The binder covered a patch of mostly β-strand surface, with an adjoining loop, on a gamma-butyrobetaine hydroxylase-like N-terminal domain-containing protein from Verrucomicrobiota. All structures and binding outcomes here came from computation, not measurement.

Target sequence: MPQLTPTNIQPIGSELAIAWSDGTESYLPLEALRRACPCAACGGEPDVLGRIIRPEVTYTPQSFVLKGFSVVGGYALQPSWADGHGTGLYTFPYLQRLAAEAASGQTP

Starting binder, a 65-residue helical minibinder: SIKEKFQANPEKYVDVIMAFAEEKGGGMSAEEAAEAFFRDNGLENPDDITLYARHFKRLYAKLNS

Co-folded model of the target and the binder:
Amino acid sequence: MPQLTPTNIQPIGSELAIAWSDGTESYLPLEALRRACPCAACGGEPDVLGRIIRPEVTYTPQSFVLKGFSVVGGYALQPSWADGHGTGLYTFPYLQRLAAEAASGQTP
Amino acid sequence: SIKEKFQANPEKYVDVIMAFAEEKGGGMSAEEAAEAFFRDNGLENPDDITLYARHFKRLYAKLNS
Repeated sequence: MPQLTPTNIQPIGSELAIAWSDGTESYLPLEALRRACPCAACGGEPDVLGRIIRPEVTYTPQSFVLKGFSVVGGYALQPSWADGHGTGLYTFPYLQRLAAEAASGQTP
Repeated sequence: SIKEKFQANPEKYVDVIMAFAEEKGGGMSAEEAAEAFFRDNGLENPDDITLYARHFKRLYAKLNS
């Protein structure tokens, strides 16, 4: 199966707009994107029993302001947030899953 | 640039874009109005025009739901 890759990524208002290689688009609210950050500090790591232990993350208004982003290695997006956070690598399939959740009304 | 201005505050452009469409005789969908507006205001990259106009269409629909 061909992997979808972004052909255009633009922050627009409070959303990140992504055009994919198959001609479809995704729209990710920036708050939802930030709250779904997959890095260890936000998403946690498995404990010795294999359970994901999620840390409590404290957000400020700047946590949801996007300063910029990079495409990393042709497989992931790395946002940089105004609160100084920038360690999350969002794979393209993960972004698609988040966008599908946002479209179905399951945004936080 | 118009690209950067729209990115910063797209909601600010709803009335502007729809007024632009009315000035041109009307009869445009929200997406068509936005495409024409961005093109008239110097956005040249067709992929950007498409993505921004589709975003505007979505925004307009939300505001009128």

On the target, Ile12, Ala17 and Tyr27 offered nonpolar surface, Asn8 and Gln10 offered amides, and Glu15 and Glu25 carried negative charge. The binder met this patch with its fourth helix and the junction of its first two.

The first variant was Gln7→Tyr, at a first-helix glutamine that hydrogen-bonded to target Gln10 and, backbone to backbone, to target Gly13. It was predicted to bind less avidly than the starting design. No reliable placement emerged, perhaps because the ring could not stand in for the slimmer amide.

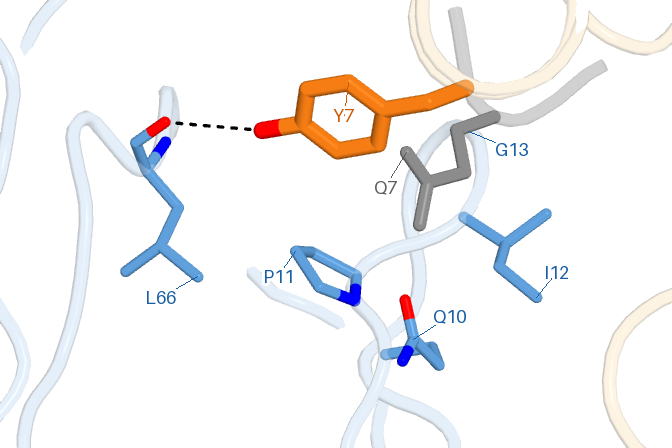
Gln7→Tyr near target Gln10, Pro11, Ile12 and Gly13, with the old side chain gray, the new one orange and target residues blue. In every panel, a dashed line is a polar contact in that particular model; some don't hold up in repeat predictions, and the text doesn't count them.

His55→Tyr changed a fourth-helix residue that lay against target Ile12 and Tyr27 and hydrogen-bonded to target Glu15. Predicted binding was higher, and this became the best design so far. Tyrosine lost the hydrogen bond but rested against all of these residues, so its larger ring probably covered the nonpolar surface better.

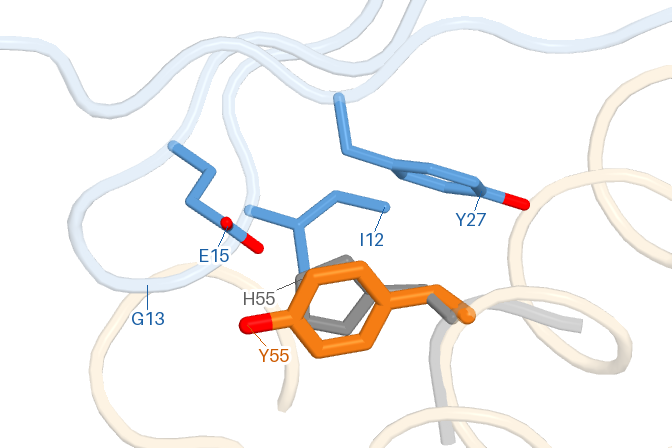
His55→Tyr beside target Ile12, Glu15 and Tyr27.

Leu51→Arg replaced a fourth-helix leucine nestled among target Asn8, Gln10 and Ala17. This binder was expected to grip far worse than the best design so far. The model could not place it with confidence, and a long, charged side chain likely fitted poorly in that snug spot.

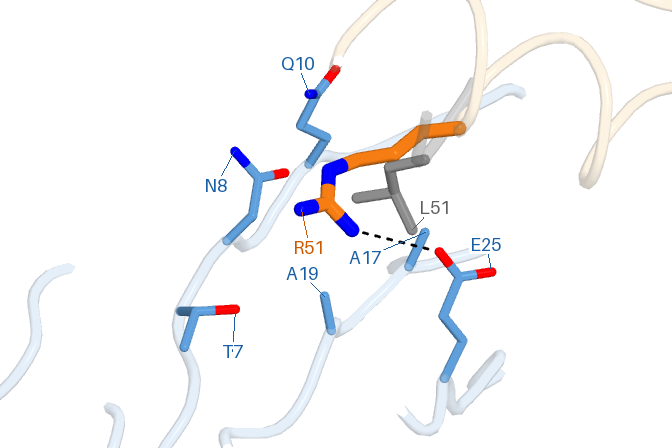
Leu51→Arg among target Asn8, Gln10 and Ala17.

In Asp40→Glu/Arg54→Lys, the third-helix aspartate had no lasting target contact, while the arginine formed a salt bridge with target Glu25 and a hydrogen bond to the backbone of target Gly23. Computed affinity improved, and both changes were carried forward. Lys54 kept the salt bridge without the backbone bond, and Glu40 stayed clear of the target. The contacts did not explain the gain, and neither change was tested alone.

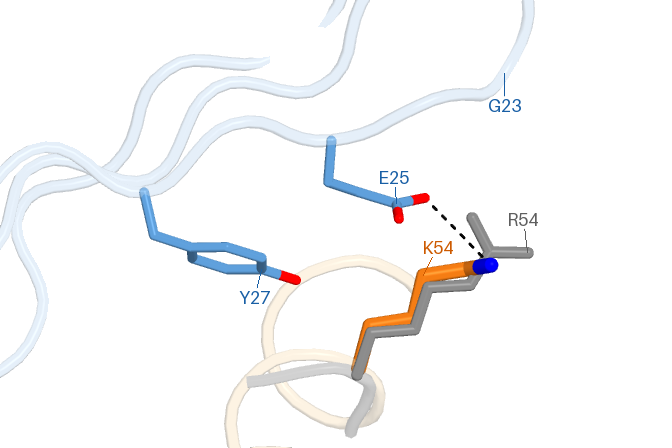
Arg54→Lys near target Gly23, Glu25 and Tyr27.

Lys3→Arg/Lys54→Met altered a first-helix lysine that grazed target Gln10, along with the lysine paired with target Glu25. The variant was predicted to bind far less avidly. Arg3 gained a hydrogen bond to target Gln10, while Met54 still touched target Glu25 but could not form a salt bridge. The lost charge pair was a plausible cause, though it was not isolated.

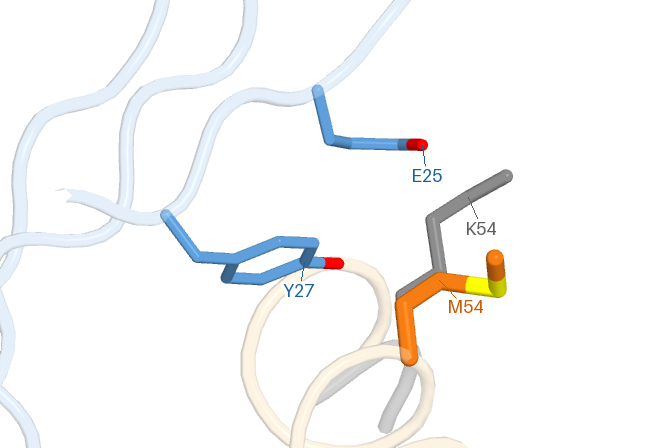
Lys54→Met beside target Glu25 and Tyr27.

Asp47→Gln changed a fourth-helix residue whose backbone hydrogen-bonded to target Asn8. Modelled binding held about steady, and Asp47 was retained. Glutamine made the same bond, as might be expected of a main-chain contact.

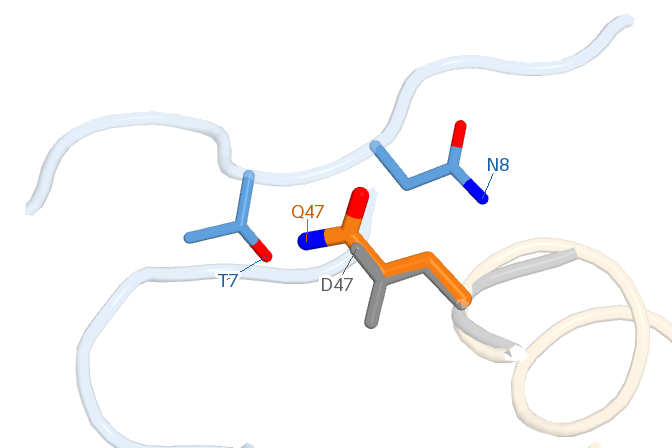
Asp47→Gln near target Thr7 and Asn8.

Tyr52→Trp enlarged a fourth-helix ring that hydrogen-bonded to target Gln10 and leaned on both it and target Ile12. The predicted grip was worse. Tryptophan touched the same residues without the hydrogen bond, and binder Leu51 now reached target Ala19. The indole may have been too bulky for the space.

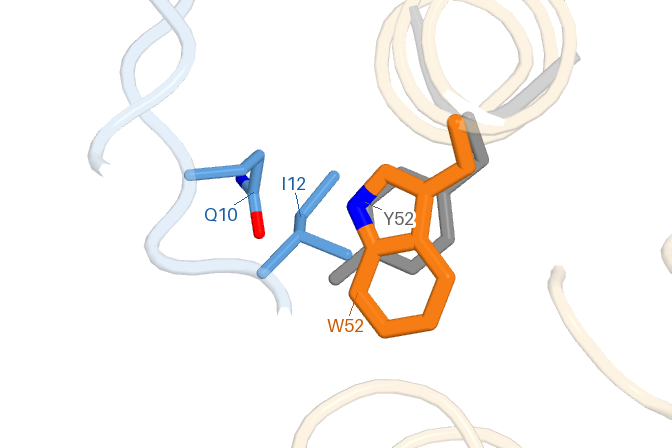
Tyr52→Trp against target Gln10 and Ile12.

Lys3→His/Lys54→Met again replaced the lysines that skimmed target Gln10 and paired with target Glu25. Computed affinity fell sharply. His3 made no lasting contact, and Met54 again lacked the salt bridge. Similar losses with different residues at position 3 pointed toward the shared methionine, without proving it responsible.

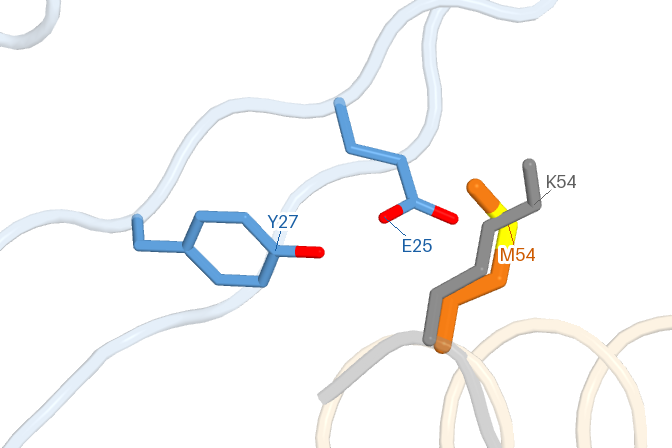
Lys54→Met, from the Lys3→His/Lys54→Met variant, beside target Glu25 and Tyr27.

Asp48→Ser shortened a fourth-helix side chain that hydrogen-bonded to target Asn8 and Gln10. This variant was expected to bind far less avidly. Serine only brushed those amides, probably lacking the reach and the paired oxygens that let a carboxylate engage both.

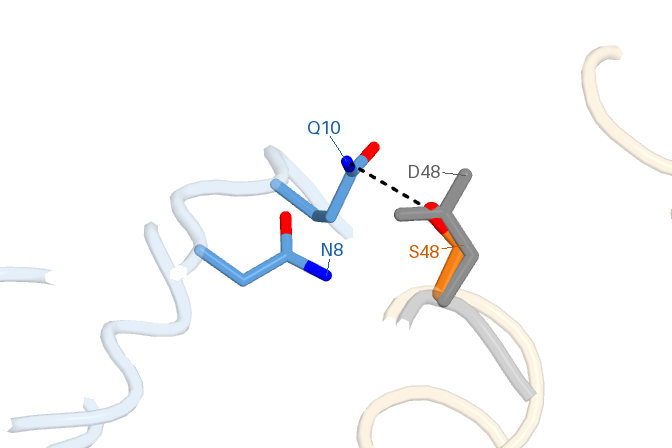
Asp48→Ser facing target Asn8 and Gln10.

Pro10→Leu replaced a second-helix proline that sat against target Ile12 and Gly13. Predicted binding was lower. Leucine scarcely reached target Gly13, and although binder Leu51 picked up target Ala19, binder Gln7 lost its bonds to target Gln10 and Gly13. The rigid proline likely held this corner of the binder in shape.

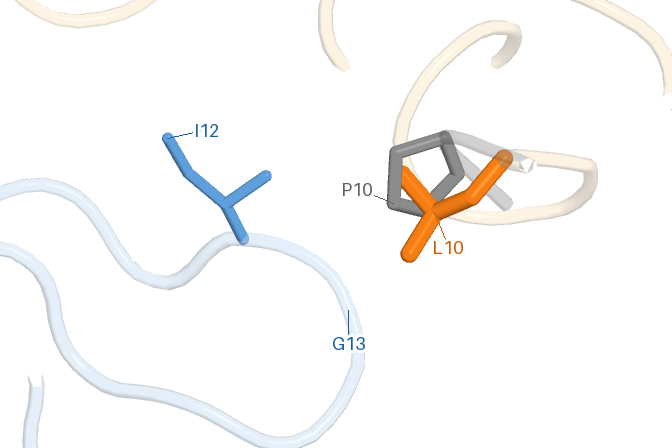
Pro10→Leu near target Ile12 and Gly13.

Tyr55→Arg exchanged the ring lying on target Ile12 and Tyr27 for a positive side chain. The modelled grip was far worse. The binder shifted, with Arg55 bonding to target Asn8 and Glu25 and binder Lys62 pairing with target Glu15, while binder Gln7 and Asp47 lost hydrogen bonds. The new salt bridges apparently could not make up for the lost ring and disturbed fit.

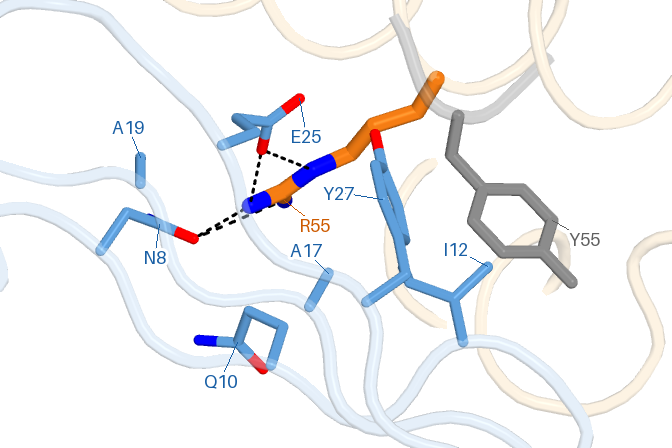
Tyr55→Arg with target Asn8, Ile12, Glu25 and Tyr27.

Thr50→Ser trimmed a fourth-helix residue that had no stable target contact. Predicted affinity was essentially maintained, and Thr50 stayed. Serine did not engage the target either, which fitted a position outside the interface.

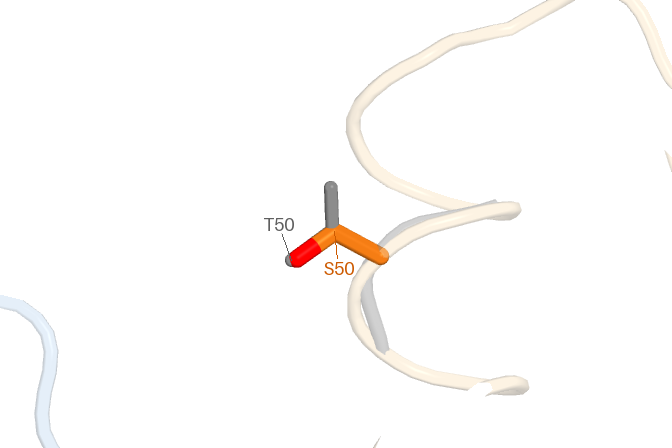
Thr50→Ser, with no target residue close enough to be drawn.

Lys3→Glu/Tyr55→Pro changed the lysine at the fringe of target Gln10 and the ring covering target Ile12 and Tyr27. The variant was predicted to bind far less avidly, and it had no dependable bound arrangement. Proline would remove the aromatic contact and could distort the helix, though the charge reversal may also have contributed.

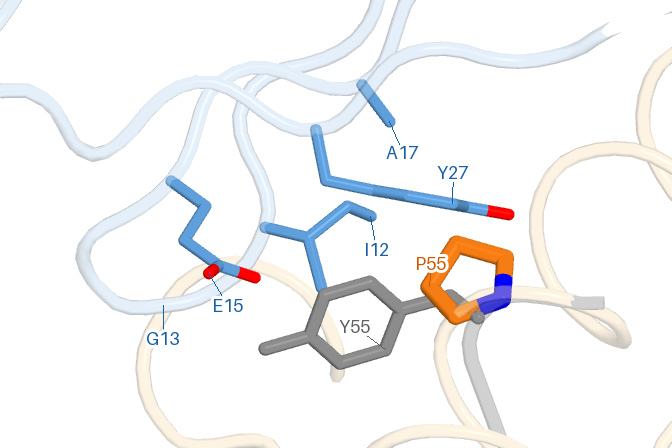
Tyr55→Pro near target Ile12, Glu15 and Tyr27.

Lys54→Arg/Tyr55→Arg replaced the partner of target Glu25 and the neighboring ring on target Ile12 and Tyr27. Computed binding was much lower. Both arginines paired with target Glu25, and Arg55 also touched target Asn8 and Ile12, but it left target Tyr27. Binder Gln7 and Asp47 lost the same bonds as with Tyr55→Arg alone, suggesting that this change was enough to explain the drop.

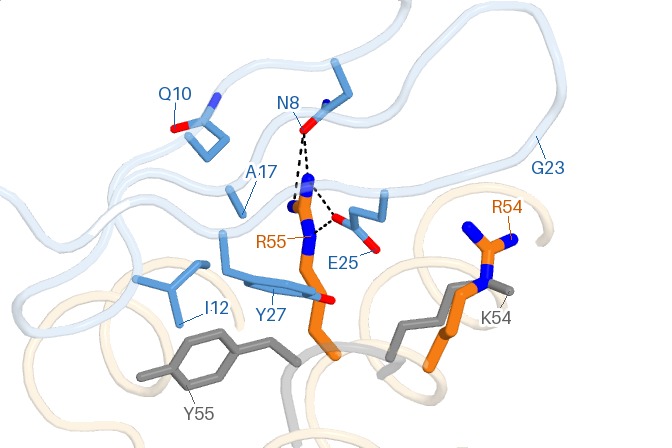
Lys54→Arg/Tyr55→Arg with target Asn8, Ile12, Glu25 and Tyr27.

Tyr52→His put a smaller ring in place of the tyrosine that hydrogen-bonded to target Gln10 and touched target Ile12. This binder was expected to grip better, and it became the best design so far. Histidine stayed against both residues without the hydrogen bond, while binder Gln7 settled onto target Pro11 and Ile12. Since tryptophan had also lost that bond, size seemed the better explanation, with a compact ring perhaps letting the first helix sit closer.

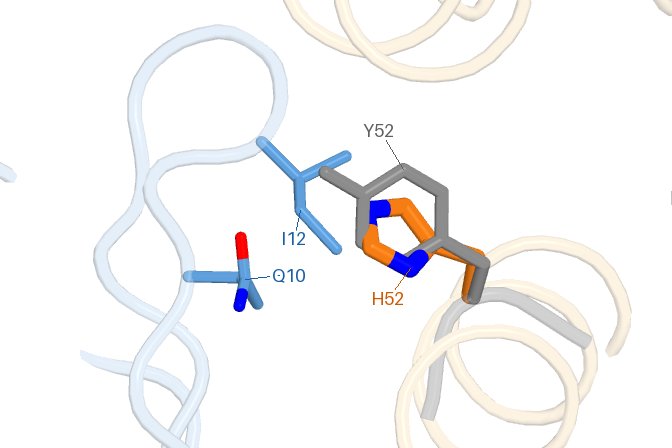
Tyr52→His against target Gln10 and Ile12.

Phe6→Leu/Tyr55→Lys removed two rings that rested on target Ile12, one from the first helix and one from the fourth. Predicted affinity worsened greatly, and no trustworthy complex was obtained. Losing aromatic cover over that isoleucine was a likely cause, but the two changes could not be separated.

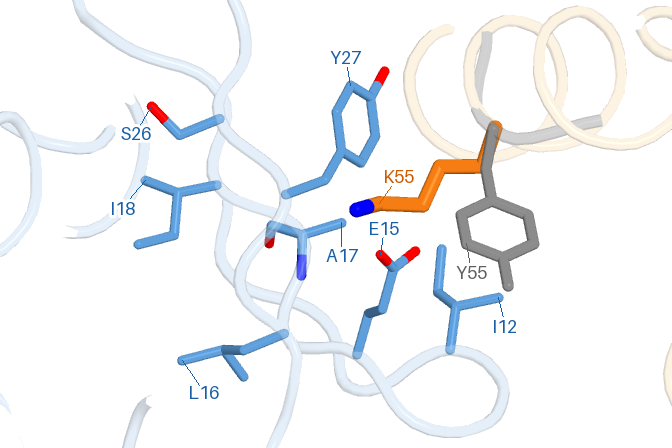
Tyr55→Lys near target Ile12, Glu15 and Tyr27, with the variant laid onto the earlier design's pose.

Asp15→Lys/Tyr55→His changed a second-helix aspartate with no consistent target contact, and the tyrosine over target Ile12 and Tyr27. The variant was predicted to bind less avidly. Lys15 did not engage the target, while His55 touched both residues and regained its hydrogen bond to target Glu15. This agreed with the earlier preference for tyrosine, although an effect of Lys15 was not excluded.

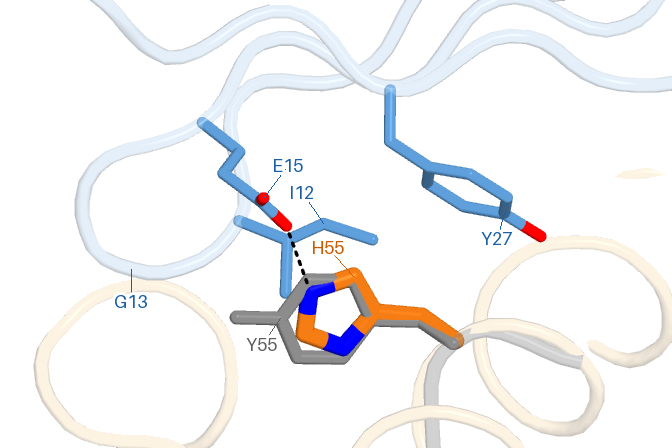
Tyr55→His beside target Ile12, Glu15 and Tyr27.

Gln7→Ile replaced a glutamine that by now hydrogen-bonded to target Gln10 and the backbones of target Pro11 and Gly13, and lay along target Pro11 and Ile12. Modelled binding was far lower. Isoleucine kept only the contacts with target Ile12 and Gly13. Binder Pro10 came off target Ile12, though binder Tyr55 reached target Glu15. As with Gln7→Tyr, the missing amide probably mattered.

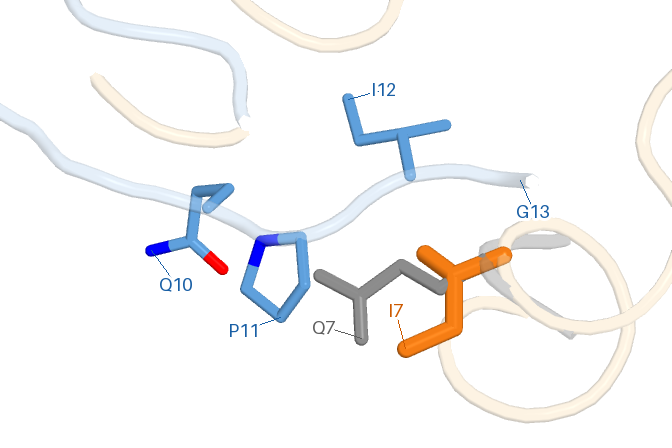
Gln7→Ile along target Gln10, Pro11, Ile12 and Gly13.

Leu51→Ala/Arg58→Phe changed the leucine among target Asn8, Gln10 and Ala17, and a fourth-helix arginine that paired with target Glu15 and lay against target Tyr27. The predicted grip was far worse. Alanine made only glancing contact, and phenylalanine stayed on target Tyr27 without the salt bridge. Binder Lys54 and Tyr55 gained hydrogen bonds, while binder Gln7 and Asp47 lost some. Either the emptied space or the missing charge could have been responsible.

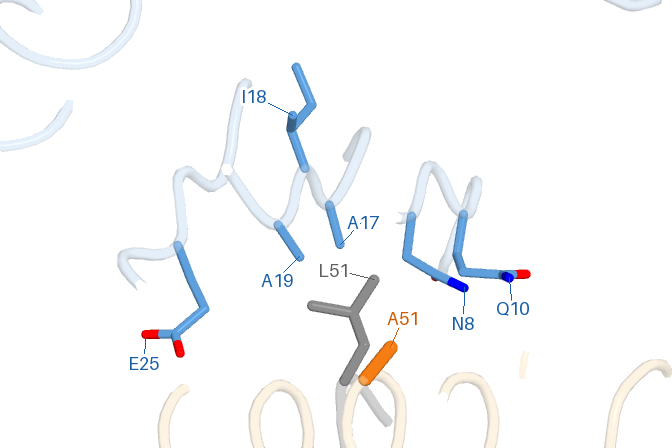
Leu51→Ala among target Asn8, Gln10 and Ala17.

The best design overall carried Asp40→Glu/Tyr52→His/Arg54→Lys/His55→Tyr. It was predicted to bind far better than the starting binder, with a confidently modelled interface.

Final sequence: SIKEKFQANPEKYVDVIMAFAEEKGGGMSAEEAAEAFFRENGLENPDDITLHAKYFKRLYAKLNS

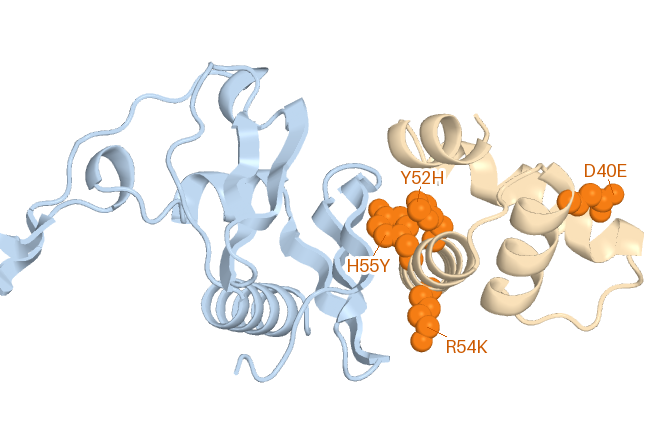
The final complex, with the target pale blue, the binder pale orange and the side chains that differ from the start as orange spheres.

The predictions favored a binder that surrounded target Ile12 with rings: tyrosine at 55, which also covered target Tyr27, a compact histidine at 52, proline at 10, and probably phenylalanine at 6. Binder Leu51 supplied a medium-sized nonpolar side chain over target Ala17. The target's Asn8 and Gln10 were best served by binder Asp48, with binder Gln7 also securing target Gln10 and the nearby backbone. Positive residues at binder positions 54 and 58, facing target Glu25 and Glu15, appeared useful, though their removal was only tested alongside other changes. Binder positions 47 and 50 tolerated the substitutions tried.

The predictions argued against a long positive side chain at binder position 51 or 55, proline within the fourth helix, extra bulk at 52, a shorter side chain at 48, and a hydrophobic or aromatic replacement for Gln7. New hydrogen bonds and salt bridges did not raise predicted binding when they came at the cost of the existing fit.